# Interface mutations in a minibinder against a DUF2750 protein

A methionine on a β-strand marked the centre of the binding site on the target, a DUF2750 domain-containing protein from Chitinophaga. Its backbone paired with the first strand of a 90-residue minibinder, and its side chain lay against the same strand. Nothing was assayed, and all structures and effects on binding described here were computational predictions.

Target sequence: MVNQNYKINQKEIDSLINSSPETRFEYAVKRIADWEKVWTIVDDAGNIGMLTDEAKNVIFPLWPFEEFAKLCCKDEFQRFKPLAIELSEFLENYLPDYEKKGYKFSVLPLPTGKGEIMEISMFKVALDSELDRIE

Starting binder sequence: MSLLAQSIALLRADPDFKLHVARAGIDSPKPRLGLVVEYLGGDPDEPPPVAFIEFDEAKDTAEAYFYQTGEEADVRDIDDVRDVLERLKQ

The two are predicted to dock like this:
Amino acid sequence: MVNQNYKINQKEIDSLINSSPETRFEYAVKRIADWEKVWTIVDDAGNIGMLTDEAKNVIFPLWPFEEFAKLCCKDEFQRFKPLAIELSEFLENYLPDYEKKGYKFSVLPLPTGKGEIMEISMFKVALDSELDRIE
Amino acid sequence: MSLLAQSIALLRADPDFKLHVARAGIDSPKPRLGLVVEYLGGDPDEPPPVAFIEFDEAKDTAEAYFYQTGEEADVRDIDDVRDVLERLKQ
Repeated sequence: MVNQNYKINQKEIDSLINSSPETRFEYAVKRIADWEKVWTIVDDAGNIGMLTDEAKNVIFPLWPFEEFAKLCCKDEFQRFKPLAIELSEFLENYLPDYEKKGYKFSVLPLPTGKGEIMEISMFKVALDSELDRIE
Repeated sequence: MSLLAQSIALLRADPDFKLHVARAGIDSPKPRLGLVVEYLGGDPDEPPPVAFIEFDEAKDTAEAYFYQTGEEADVRDIDDVRDVLERLKQ
């Protein structure tokens, strides 16, 4: 039975804040697979808080835990709040829609550093591999 | 009322458009607020036309980028925002 109430502790948070984007990506995929939830941020009207870069990519931010997403609800996103998405809903609805639109993912962005920005297909391969491994 | 606030109000009033609030300039030391605007009135089997509008709140102006064409346009007032929306319908 998956424990839906796991709470990340501050030591784990502090460790990830100082890690590379690649390390954060590997961690995030593993935790998303384990807990079957994806976190993002939304405002009161239901608008997702997206990112863009100098190349004008539209980038969906995602986190494995609420606590990480909440750290990013500041400055321009101060009126935003974390939103949990069940993994099945994410894979059925969000992921295909965003892939069709040519959007990218930012996995575990933090105030201290950029998240790993990647093609949705690469994220899907990594997640599918992790889901197969833990079956 | 700022250009950003006018733009949000305009877009929220029009069901043919979907907006996302965006933190633009993720790679820069001073990120800006932007809007990702999707036109929903076209062929549902095709990707929607998308524009990105990046705001300079200090100057109360913006710049639009059209994903499908790679074209850019200056946005100086709300009428220019309306022109962006009309271009997305094309």

Each round mutated the reference, meaning the best design up to that point, and was judged against it.

## The binder's loops and the target's acidic rim

Round 1 tested S28->H, at a binder loop serine that only grazed target E54. The mutation was predicted to reduce affinity. The variant could not be placed reliably on the target, so the cause was uncertain, although a bulky ring may have suited this loop poorly.

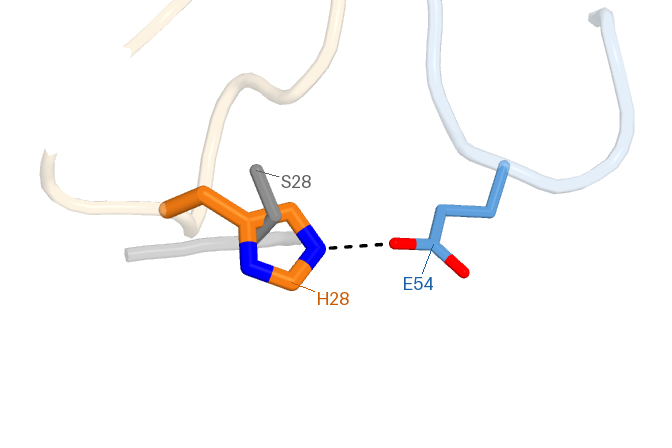
S28->H beside target E54, with the old side chain in gray, the new one in orange and the target residue in blue. Here and below, any dashes link polar atoms that lie close in one sampled model; the text goes by what most predictions agree on, which may be fewer bonds.

Round 2 made K59->E, reversing the charge of a binder loop residue that had no stable contact with the target. The variant was predicted to keep its affinity and was not carried forward. The glutamate found no partner either, which probably explained the indifference to charge.

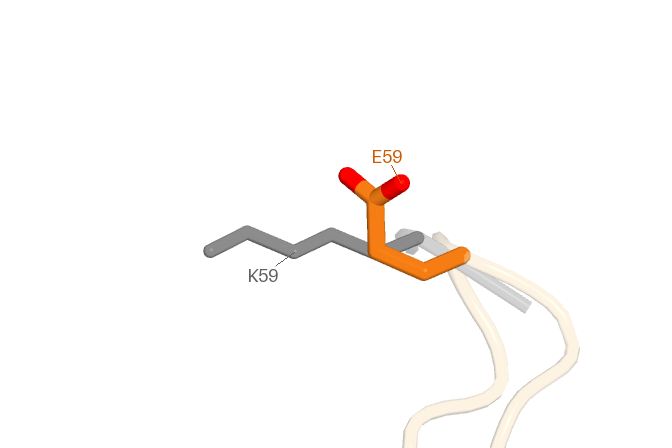
K59->E, with no target residue near enough to be drawn.

Round 3 combined A24->T and L33->V. Binder A24, on the first strand, lightly touched target T52, while L33, on the second, rested against target E76. With both applied, predicted binding was reduced. No dependable model of the complex emerged, and either of the new β-branched side chains could have been responsible.

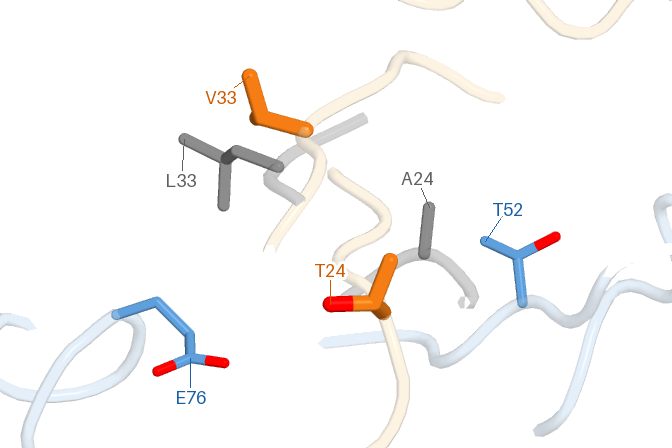
A24->T and L33->V with target T52 and E76.

Round 4 introduced L33->I alone, exchanging the leucine against target E76 for its isomer. The variant ranked below the reference in predicted binding, and its bound position was unresolved. Because size and hydrophobicity were conserved, branching next to the backbone was a plausible liability.

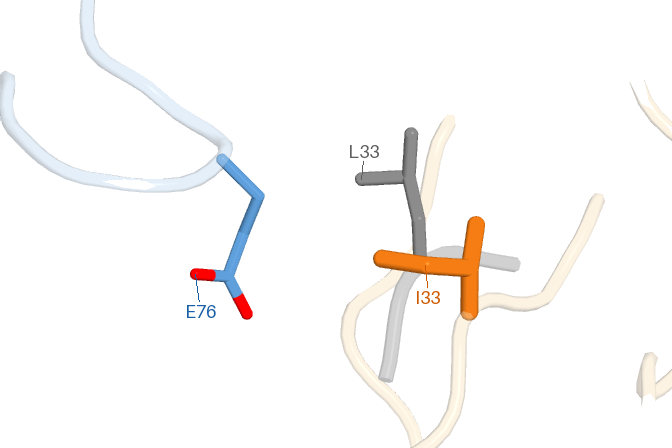
L33->I with target E76.

Round 5 tested P31->A, at a binder loop proline in marginal contact with target E76. Once it was made, the modelled interaction was undermined. There was no trustworthy complex to inspect, but proline restricts the backbone and may have held the loop in a shape suited to binding.

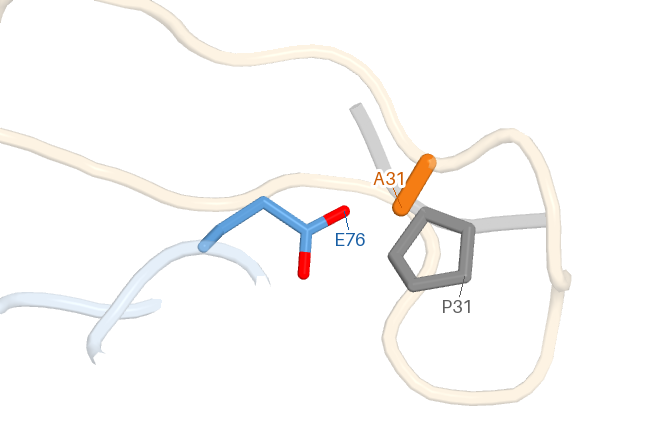
P31->A with target E76.

## The surface around target V58, K101 and Y103

Round 6 made E46->P, where the binder's loop glutamate had only brushed target K100. The mutation was classed as neutral for predicted affinity and was not retained. P46 lay against target D97, K100 and K101, and binder P49 reached target Y103. However, binder V21 lost its backbone hydrogen bond to target I48, P44 its bond to target K100, and P48 its contact with target K101. These gains and losses apparently cancelled.

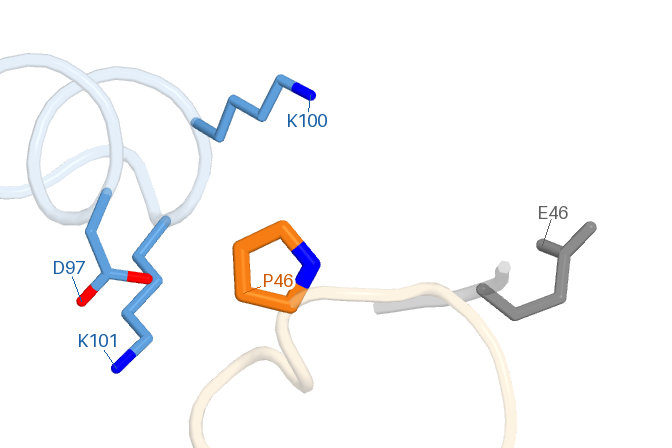
E46->P with target D97, K100 and K101, the old binder superimposed on the new pose.

Round 7 paired V36->S with P44->Q. Binder V36 had sat against target V58, and the P44 backbone had hydrogen-bonded to target K100. The variant was predicted to lose affinity heavily, and no reliable binding mode was found. Serine may have removed a nonpolar contact, or glutamine may have loosened the loop, but the effects were not separated.

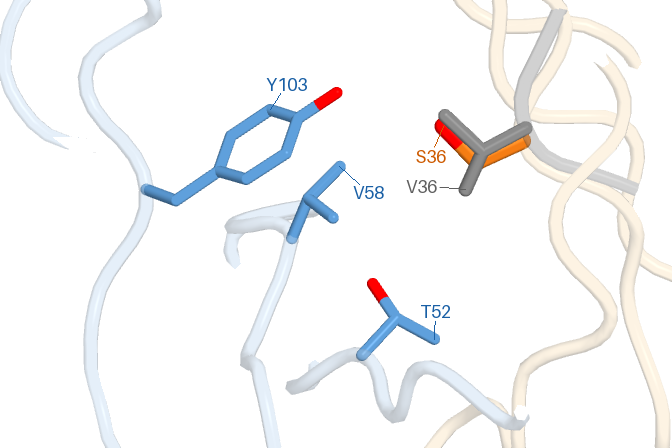
V36->S with target T52, V58 and Y103.

Round 8 tested V50->M on the binder's third strand, where valine scarcely reached target Y103. With this mutation applied, predicted binding was enhanced, and the variant replaced the starting design as the reference. The methionine settled against Y103, suggesting that a longer, flexible side chain closed a gap. Elsewhere, binder E54 lost its salt bridge to target K56, and binder K18 approached the similarly charged target K101.

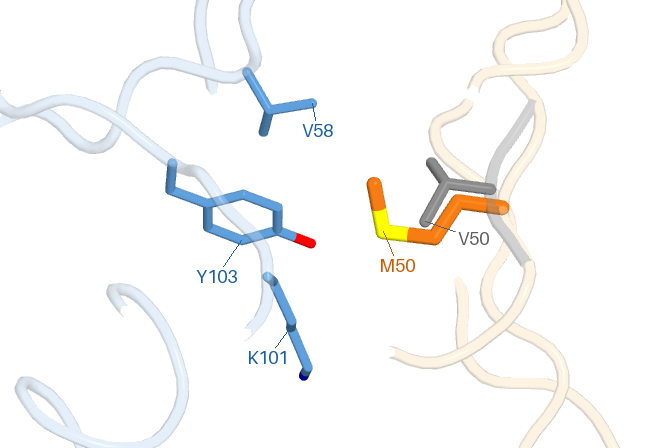
V50->M with target V58, K101 and Y103.

Round 9 combined E54->D and Y67->F. Binder E54 now had no persistent partner, whereas Y67 lay against target K56 and V58 and hydrogen-bonded to the K56 backbone. The variant was predicted to rank far below the reference. D54 remained unengaged, binder M50 added a contact with target K101, and F67 kept the packing but lacked the hydrogen bond. The missing hydroxyl was the likelier cause, although neither mutation was tested alone.

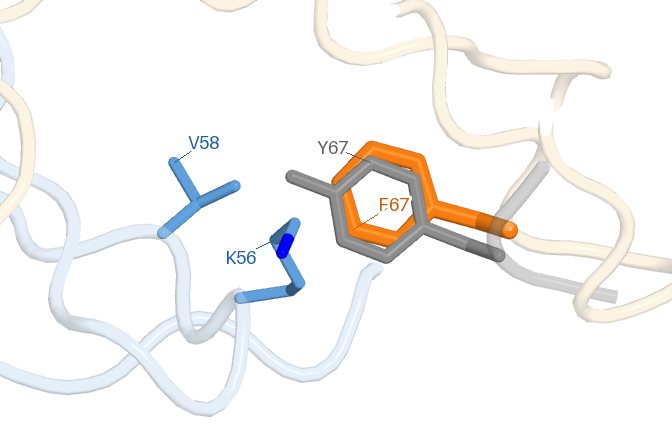
Y67->F with target K56 and V58.

## The paired strands and their flanks

Round 10 made R23->M. This binder arginine formed backbone hydrogen bonds with target M50 and T52, lay along L51, E76 and F77, and made a salt bridge to E76. Once it was replaced, the computed interaction was weakened. Methionine preserved the backbone pairing and touched target E76, F77 and F80, but the salt bridge disappeared, as did the contact between binder L33 and E76. Packing alone seemingly could not replace the charge pair.

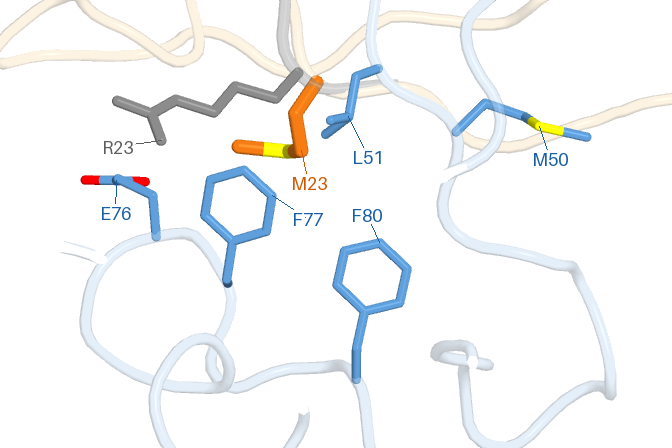
R23->M with target M50, L51, E76, F77 and F80.

Round 11 tested F52->L, at a third-strand binder residue in contact with target T52 and K56. The mutation was predicted to enhance affinity and entered the reference. Leucine touched only T52, and the salt bridge from binder E54 to target K56 returned. The smaller side chain may have left the lysine room to reach the glutamate.

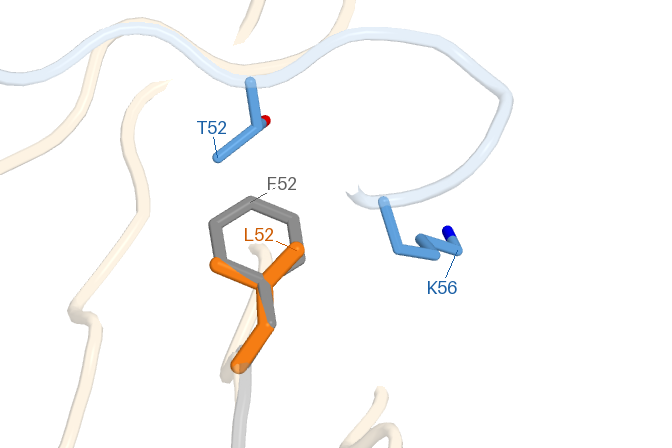
F52->L with target T52 and K56.

Round 12 combined A22->Y and V36->I, enlarging binder residues that rested on target M50 and V58, respectively. The variant suffered a large loss of predicted affinity and could not be positioned with confidence. Crowding near the paired strands was a reasonable inference, though it could not be assigned to either mutation.

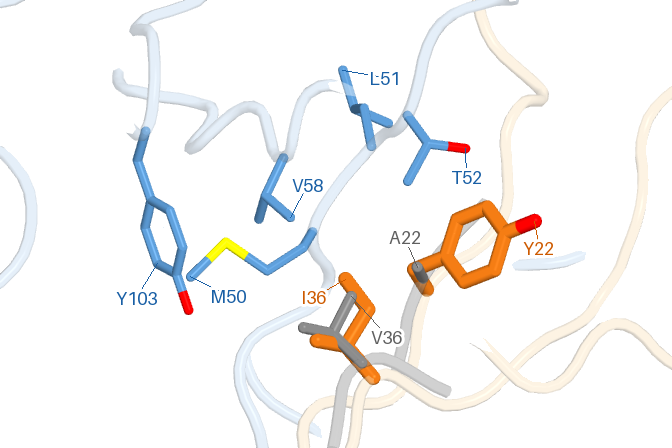
A22->Y and V36->I with target M50, L51, T52, V58 and Y103.

Round 13 made L19->T, at a first-strand binder leucine that only skimmed target N47 in the reference. With it applied, predicted binding was maintained, and the reference was left unchanged. Threonine touched N47 just as lightly, consistent with a minor role for this side chain. Binder H20 gained packing against target I48 and V21 a backbone hydrogen bond to it, without evident benefit.

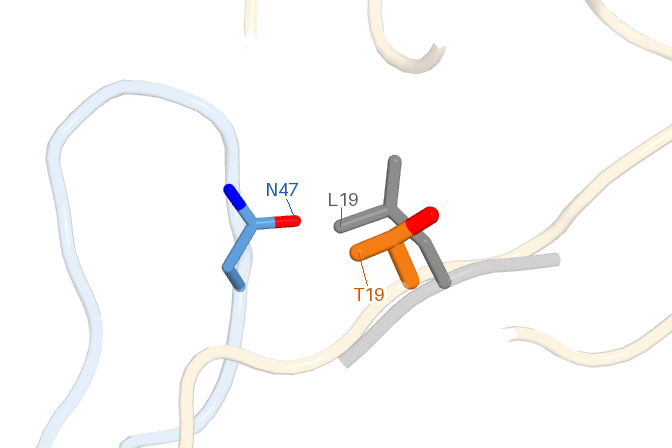
L19->T with target N47.

Round 14 tested R12->N in the binder's first helix, where arginine formed a salt bridge with target D43. The variant ranked far above the reference in predicted binding and succeeded it. N12 instead hydrogen-bonded to target N47. Binder V21 gained the backbone bond to target I48, H20 met target Y103, and D27 formed a salt bridge with target K114, while binder K18 no longer sat close to target K101. The shorter side chain may have let the whole binder seat better, since the I48 bond had brought no clear gain in round 13.

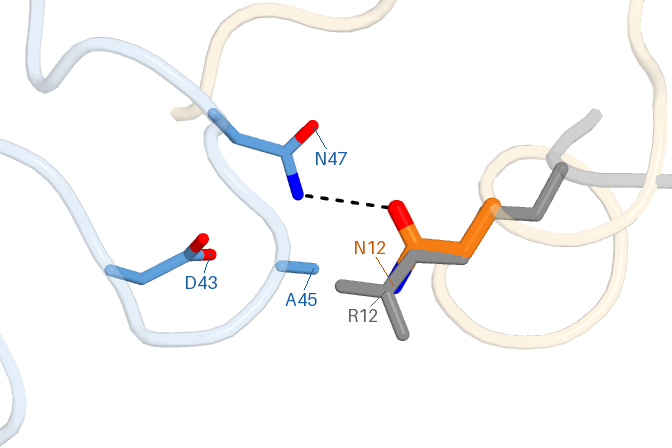
R12->N with target D43, A45 and N47.

Round 15 paired H20->Y with L33->P. Binder H20 had touched target M50 and Y103, and L33 still rested on target E76. Once both were made, the modelled interaction was strengthened, and both were carried forward. Y20 kept the histidine's contacts, added target I48 and hydrogen-bonded to target K101, while P33 stayed against E76. Binder D27 traded its salt bridge for contacts with target D53 and the E54 backbone, despite the nearby negative charge, and binder I26 lost its packing against target T52. The tyrosine's longer reach offered a plausible explanation, but its share was not isolated.

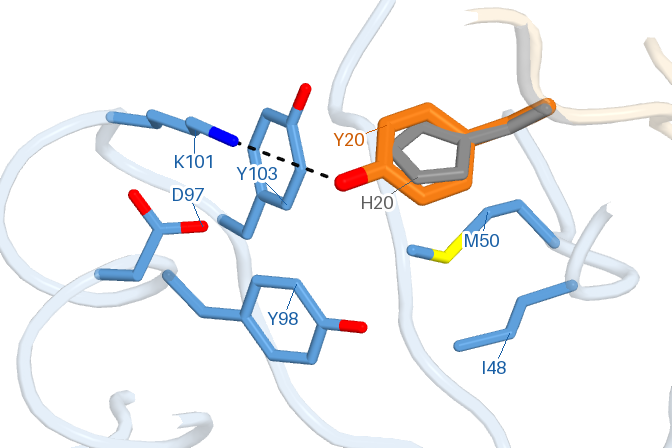
H20->Y with target I48, M50, D97, Y98, K101 and Y103.

Round 16 combined A24->G and M50->K. Binder A24 made only glancing contact with target T52, and binder M50 lay on target Y103. The pair was computed to be affinity-neutral and was not adopted. Both contacts persisted, suggesting that the aliphatic stem of lysine could stand in for methionine.

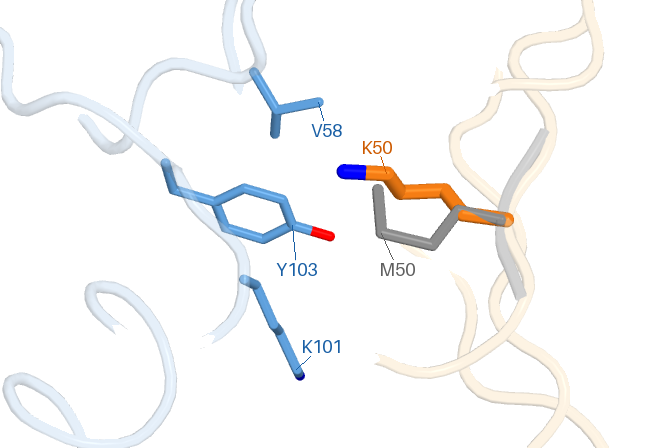
Binder M50->K with target V58, K101 and Y103.

## The interface as a whole

The best design was that of round 15, which carried R12->N, H20->Y, L33->P, V50->M and F52->L. It ranked far above the starting design in predicted binding, and its interface was modelled with confidence.

Final binder sequence: MSLLAQSIALLNADPDFKLYVARAGIDSPKPRPGLVVEYLGGDPDEPPPMALIEFDEAKDTAEAYFYQTGEEADVRDIDDVRDVLERLKQ

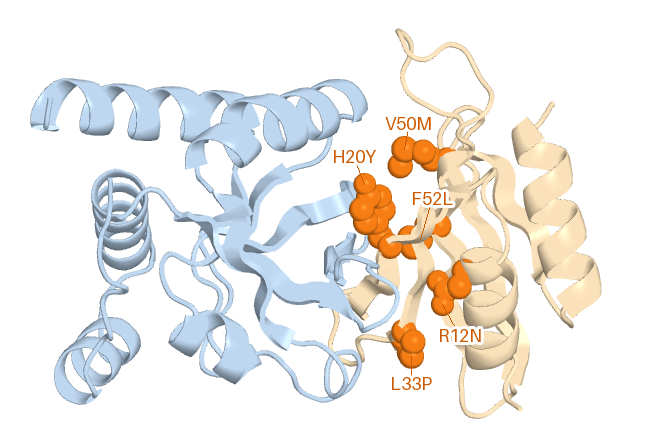
The final complex, with the target in pale blue, the binder in pale orange and the side chains that differ from the start as orange spheres.

The predictions favored a binder that paired its backbone with target I48, M50 and T52, here through V21, R23, G25 and I26. Along that strand they favored arginine at position 23 for target E76 and, on the evidence of a double mutant, tyrosine at 20 reaching target K101 and Y103. The preferred flanking residues were a short, neutral hydrogen-bonding side chain at 12 facing target N47, a long flexible one at 50 against target Y103, and leucine rather than phenylalanine at 52 beside target T52 and K56. Binder positions 19, 46 and 59 tolerated the mutations tried.

The predictions disfavored histidine at binder position 28, alanine in place of P31, loss of the charge at 23, and β-branched residues at 33, where leucine and proline were both accommodated. Less certainly, because the mutations came in pairs, they argued for keeping a small residue at 22, valine at 36 against target V58, and the Y67 hydroxyl directed at the backbone of target K56.